User: The target is a type II toxin-antitoxin system RelE/ParE family toxin from Verrucomicrobiota.

Target sequence: MKIRVELDPQVREFVRALAPEPRKRLREGLRGLEQERGDLKQLEAELAGYVRLRVGGYRVITRFYAEHGHRVARCVFAEKRAVVYELFSEILHGPPGAE

Starting nanobody, numbered sequentially: QVQLQESGGGLVQAGGSLRLSCAASGGLFRYLDLAWFRQAPGKAREFAAGIPAFGGSTDYEDSVKGRFTISRDNAKNTMYLQMNSLKPEDTAVYYCAAKLLLQPRSPDLESGYSYWGKGTQVTVSS

A model of the two together, with the target as the first chain:
């Protein structure tokens, strides 16, 4: 299976800013996406169509799709578990109660 | 909803300088791609400068390159435009604009921006 992993700029900067040990673990998790490996879960409701990769206390929001005969895992957002879903939902749809 | 407010406009003689500010409300500022657009009398609104949230470099319209500097301060939820060596043709209403991280990444495409300030007038006299 050939999956190209692409990291959006926010994800690259998030990983780069981590301390060495969590950075190494997150990079290993991201490498696993090349074979669709890792703690993956399809998201639902307002985040339907995205998959999250879990690595310890971190989550990476990802889209899988096909492009010109290749499968792509585009990692679009990364944060700590405690805030990742709320922030990503606001980024996609605006703050709760937005008009 | 992100709300944007410009300040710092005014009347200045050619060759002078101004610094515009754009203050944003809300907790999403660090995730916004930001830009300044300007609209001269009788003309369409056009891109002047842009600064991405992550990973990219600033971008400028050719006519302001080298004279204008865009910057951001995520701790203060504020974007800036330092305008030096001002010319009468820089006279315009200047608008700050923002788009969310996942919107189209063309910094000069007006339709890609979802949030707009009300504008601040800059007038450069001869």

Advisor: All structures and binding changes here come from a computational model's assessment of predicted interfaces, not from measurement.

User: What does F54L/L102I do, in the nanobody's CDR2 and CDR3?

Advisor: The starting design cannot be placed reliably on the target, so neither original residue has known contacts. Predicted binding is weaker for the mutant. It too lacks a reliable pose, and the effects of shrinking Phe54 and moving the branch of Leu102 cannot be separated.

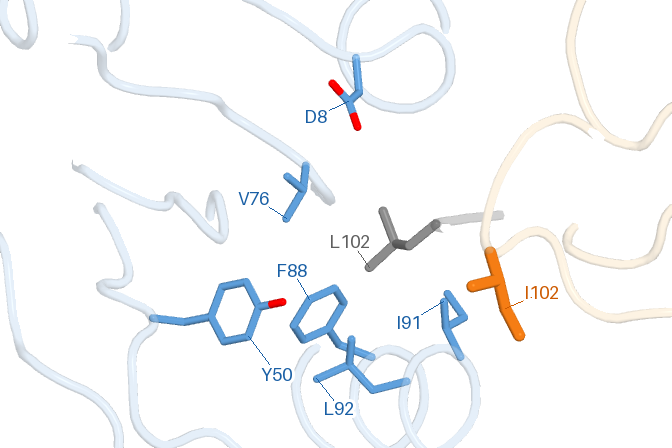
L102I near target Val76, Phe88 and Ile91, with the old side chain gray, the new one orange and target residues blue. Here and below, any dashes link polar atoms that lie close in one sampled model; only those that persist from model to model count as bonds in the text.

User: And F54N alone, putting a polar amide in place of the CDR2 ring?

Advisor: It is expected to reduce affinity. The pose remains uncertain, though the result may mean that a large hydrophobic group is useful here.

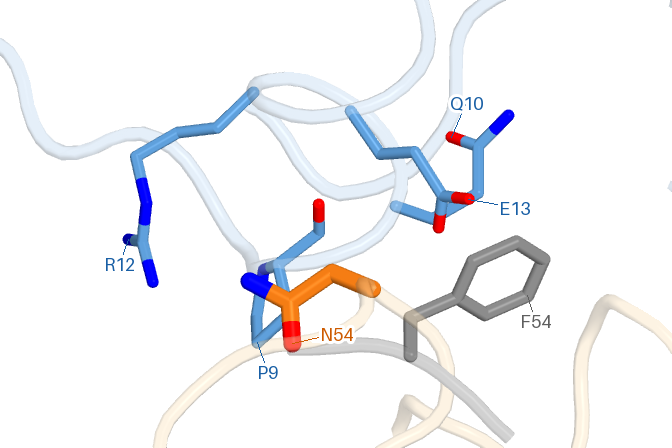
F54N beside target Pro9, Gln10 and Glu13.

User: L28N/F54S makes hydrophobic positions in CDR1 and CDR2 polar. How does it fare?

Advisor: It is inferior by the score. Lost nonpolar surface could be responsible, but no dependable contacts support that.

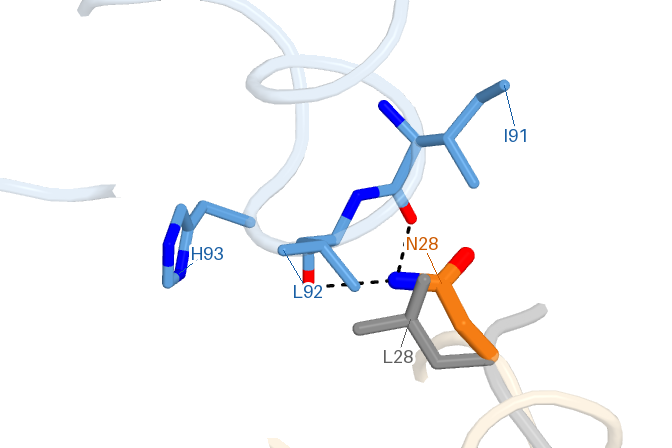
L28N near target Ile91, Leu92 and His93, with the old binder superimposed on the new pose.

User: What about L102I/R105Y, both in CDR3?

Advisor: The pair is predicted to be damaging. With the binding mode unresolved, neither the isoleucine nor the trade of a positive charge for a ring can be singled out.

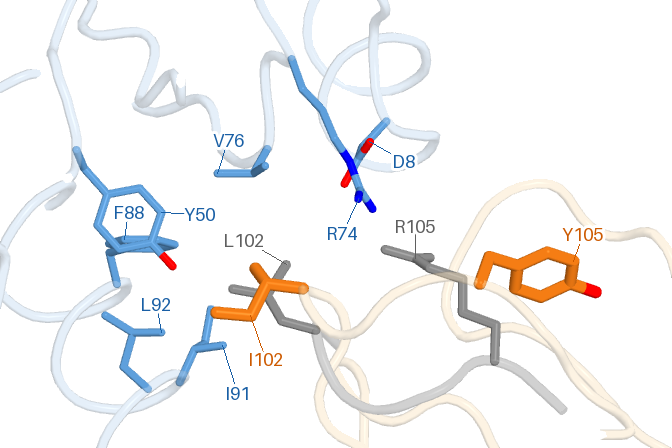
L102I/R105Y with target Arg74, Val76, Phe88 and Ile91.

User: L100P puts a proline into CDR3. What happens?

Advisor: It is predicted to be tolerated, scoring about the same as the start, and is not kept. The pose stays unsettled, but the leucine side chain seems to contribute little.

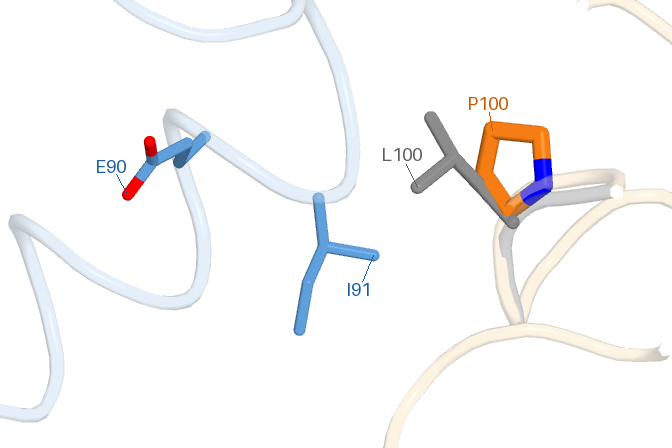
L100P beside target Glu90 and Ile91.

User: How about P52R/S114A, adding a charge to CDR2 and removing a hydroxyl from CDR3?

Advisor: Predicted binding is weaker. Losing the proline might loosen CDR2, but there is no trustworthy pose in which to check either replacement.

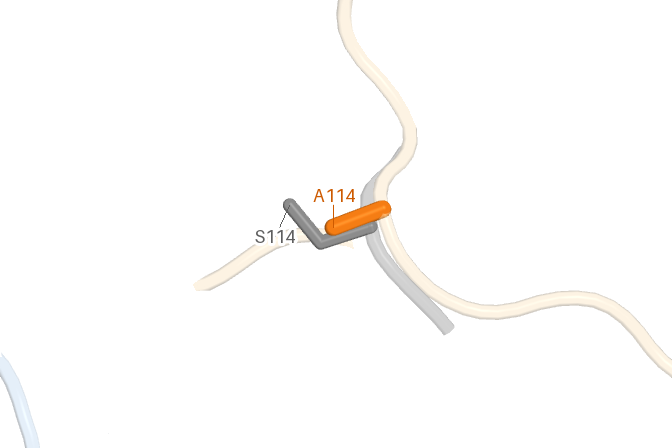
S114A, with no target residue close enough to draw.

User: L28W/R105M enlarges a CDR1 side chain and removes a CDR3 charge. What is the result?

Advisor: This mutant is inferior by the score. The added hydrophobic surface brings no definite pose, and the cause of the decline is unclear.

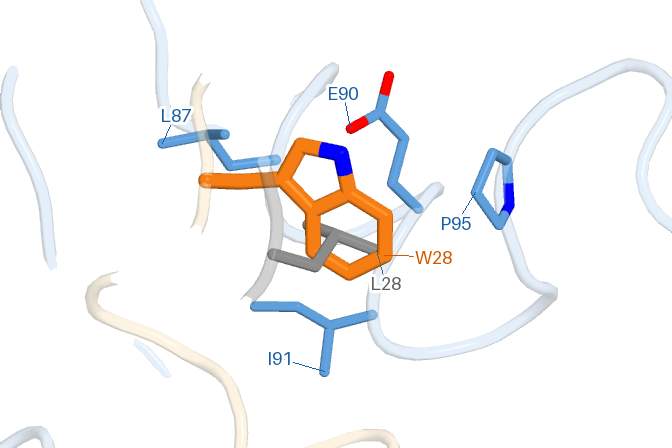
L28W near target Leu87, Glu90 and Ile91.

User: And G55R in CDR2?

Advisor: It is expected to reduce affinity. Glycine permits backbone turns that arginine makes less readily, which could matter, although the placement is still too uncertain to tell.

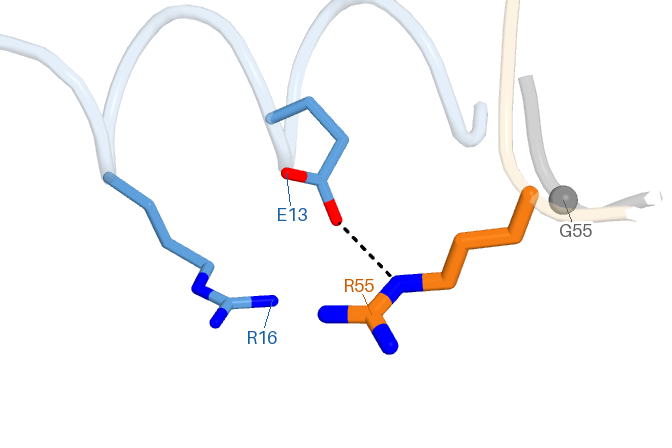
G55R near target Glu13 and Arg16, with the old binder superimposed on the new pose.

User: What does L100Y/Q103R do to CDR3?

Advisor: Neither old residue has established contacts. The modelled interface improves, and this mutant becomes the current lead. A credible pose now appears, with Tyr100 resting against the target's Ile91 and Arg103 hydrogen bonding to that residue's backbone. Holding Ile91 in both ways may anchor the loop, but neither replacement can take sole credit.

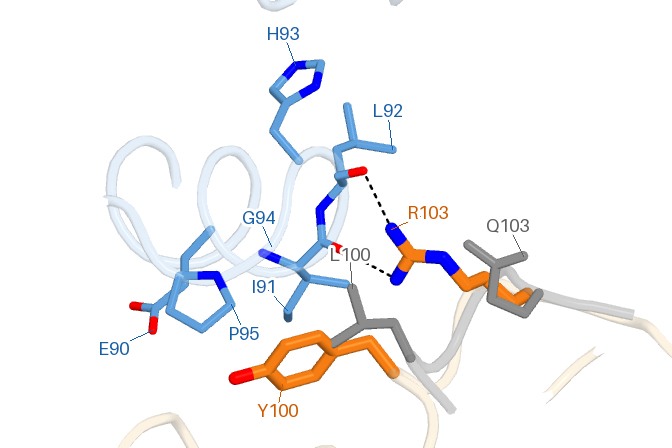
L100Y/Q103R beside target Glu90, Ile91 and Leu92.

User: K99D reverses the charge of a CDR3 residue that has no consistent contact with the target. Does that matter?

Advisor: Predicted binding is weaker than for the current lead. Asp99 also stays clear of the target, so the effect is probably indirect, perhaps through the shape or charge of the loop.

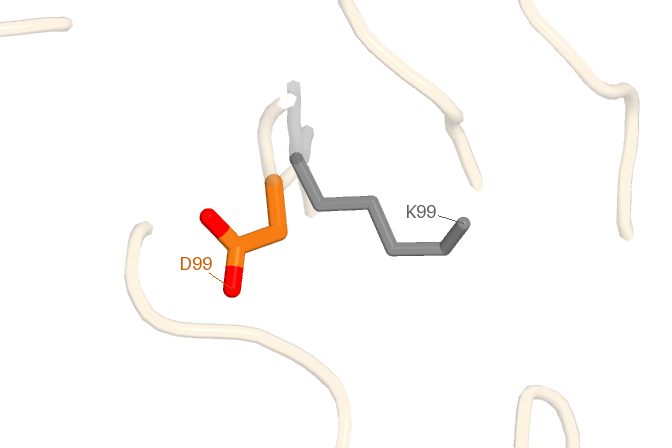
K99D, with no target residue near enough to show.

User: Gly27 in CDR1 only grazes the target's Glu90. What about G27Y?

Advisor: The modelled interface deteriorates. Tyr27 gets no more purchase on Glu90, while the binder's Leu102 loses contact with target Ile91. The ring may disturb the fit without offering anything in return.

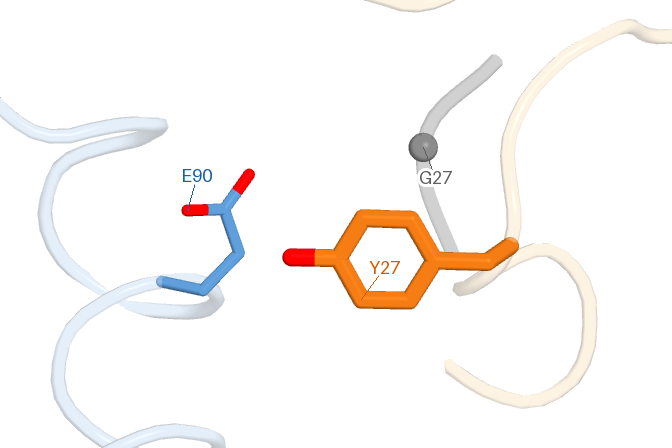
G27Y near target Glu90, with the old binder superimposed on the new pose.

User: Leu102 in CDR3 nestles against the target's Val76, Phe88 and Ile91. How does L102M compare?

Advisor: It is predicted to be damaging, and the pose becomes unreliable. Methionine is also hydrophobic, so this patch probably favors the particular shape of leucine over a longer, more flexible chain.

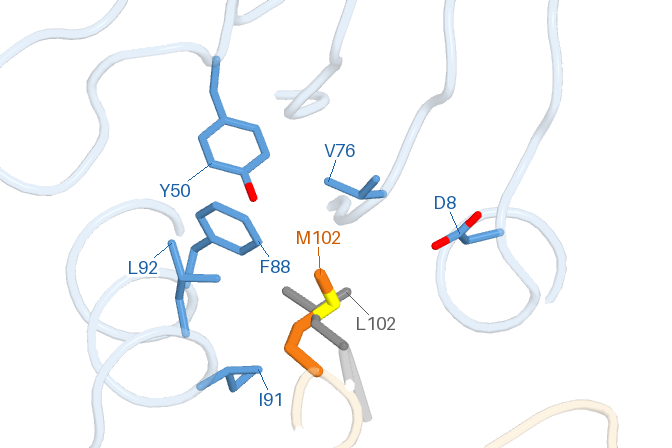
L102M among target Val76, Phe88, Ile91 and Leu92.

User: Phe54 lies against the target's Pro9, Gln10 and Glu13, and Tyr100 against its Ile91. What does F54K/Y100F do?

Advisor: Predicted binding is far weaker, with no dependable pose left. Lysine might seem a partner for Glu13, but it lacks a flat face to lay on the helix. That would fit the earlier F54N result, though the loss of the Tyr100 hydroxyl could also contribute.

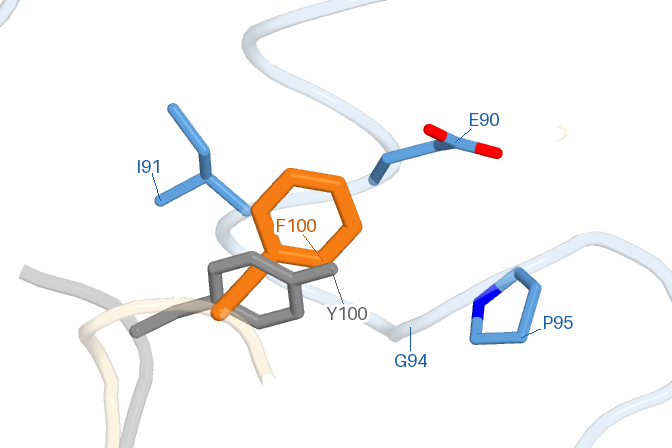
Y100F near target Glu90, Ile91 and Pro95.

User: And Y100N, swapping the ring that touches target Ile91 for a small amide?

Advisor: This replacement is expected to enhance affinity, and it joins the current lead. Asn100 still touches Ile91 and adds a hydrogen bond to its backbone. The pose shifts, bringing the binder's Leu101 against target Gln10, while Leu102 gives up target Ile91 and gains Leu92. The binder's Tyr31 loses its hydrogen bond to Glu79 and its contact with Leu87. The new backbone bond and the resettled loop apparently outweigh those losses.

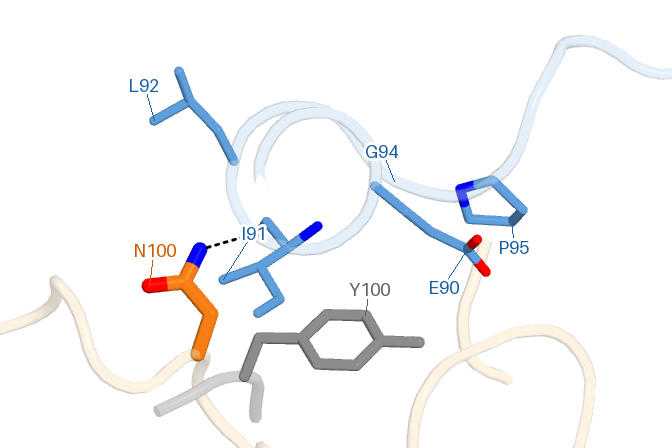
Y100N beside target Glu90, Ile91 and Leu92.

User: Tyr31 in CDR1 sits against the target's Phe77 and Ile91. How does the same swap, Y31N, fare there?

Advisor: It is expected to reduce affinity sharply, and the binder can no longer be placed with confidence. Asparagine is probably too short and polar to cover those hydrophobic side chains as the ring does.

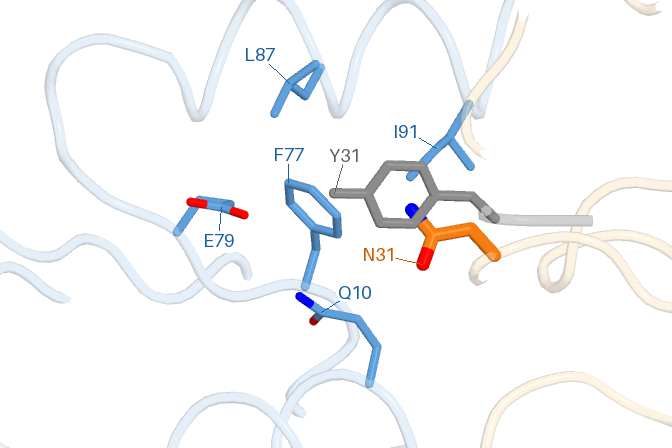
Y31N near target Phe77, Glu79 and Ile91.

User: Gly26 in CDR1 just brushes the target's Pro95, and Arg105 in CDR3 leans on its Pro9. What about G26N/R105I?

Advisor: The modelled interface deteriorates greatly, and the pose is lost. Isoleucine lacks the reach of arginine, and asparagine may constrain CDR1, but these modest contacts do not clearly explain so large a drop.

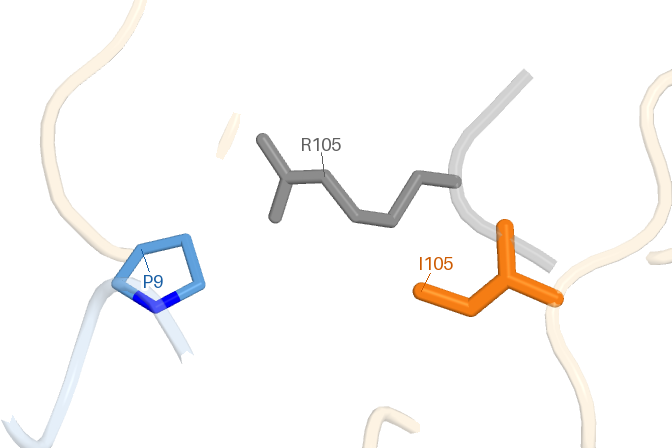
R105I near target Pro9, with the mutant superimposed on the earlier design's pose.

User: Leu101 in CDR3 contacts the target's Gln10 and Ile91, and Arg105 again its Pro9. What happens with L101D/R105Y?

Advisor: The mutant is far inferior by the score and has no reliable pose. A carboxylate against Ile91 would likely be costly to bury, although losing Arg105 could matter as well.

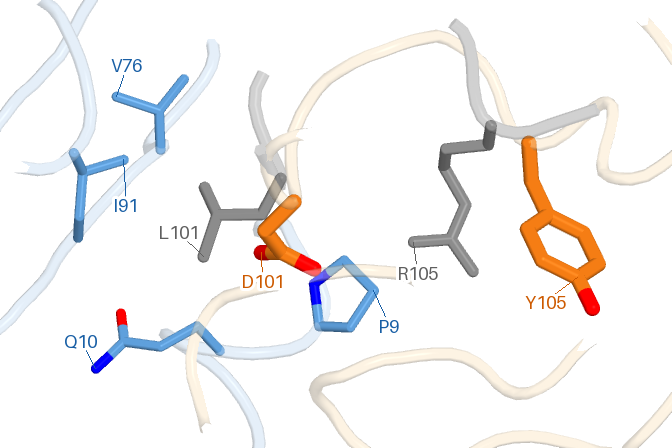
L101D/R105Y near target Pro9, Gln10 and Ile91, with the mutant superimposed on the earlier design's pose.

User: What about L101M, changing only the leucine that meets target Gln10 and Ile91?

Advisor: It is predicted to be advantageous and is carried into the current lead. Met101 keeps Gln10 and exchanges Ile91 for the target's Phe77. The binder's Leu102 regains Ile91, while its Leu28 loses contact with target Leu87. The flexible, sulfur-containing chain probably suits the aromatic ring and leaves room for Leu102 to settle.

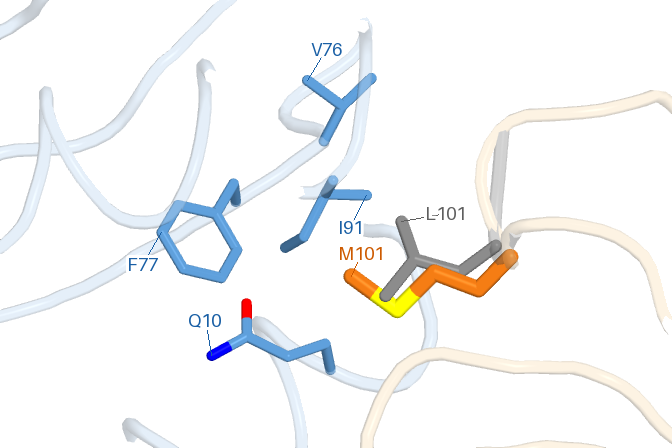
L101M among target Gln10, Phe77 and Ile91.

User: Which design is best overall, and what does this target want from a binder?

Advisor: The best carries L100N/L101M/Q103R. Its predicted binding is far stronger than that of the start, and its modelled interface is confident.

Final sequence: QVQLQESGGGLVQAGGSLRLSCAASGGLFRYLDLAWFRQAPGKAREFAAGIPAFGGSTDYEDSVKGRFTISRDNAKNTMYLQMNSLKPEDTAVYYCAAKNMLRPRSPDLESGYSYWGKGTQVTVSS

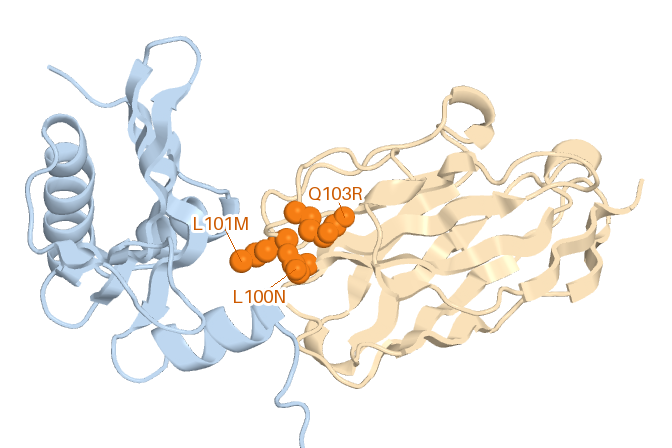
The whole final complex, with the target pale blue, the binder pale orange and side chains that differ from the start as orange spheres.

The predictions favor a binder that surrounds the target's Ile91 and covers the hydrophobic surface next to it. In CDR3, position 100 does best with a small amide that hydrogen bonds to the Ile91 backbone. Position 101 favors a flexible, nonpolar methionine against Gln10 and Phe77, whereas position 102 favors leucine against Val76, Phe88, Ile91 and Leu92. Arg103 comes with the first credible pose, but is never tested alone and is not among the main final contacts.

The other loops supply aromatic rings, with Tyr31 on the target's Phe77 and Ile91, and Phe54 on its Pro9, Gln10 and Glu13. Beside them, the binder's Gly55 makes a backbone hydrogen bond to Glu13, and Leu28 rests on Glu90.

The predictions argue against small polar residues at 31 or 54, methionine at 102, aspartate at 99, and bulky side chains in place of Gly27 or Gly55. Aspartate at 101 and replacements of Arg105 also look unfavorable, though they appear only alongside other changes.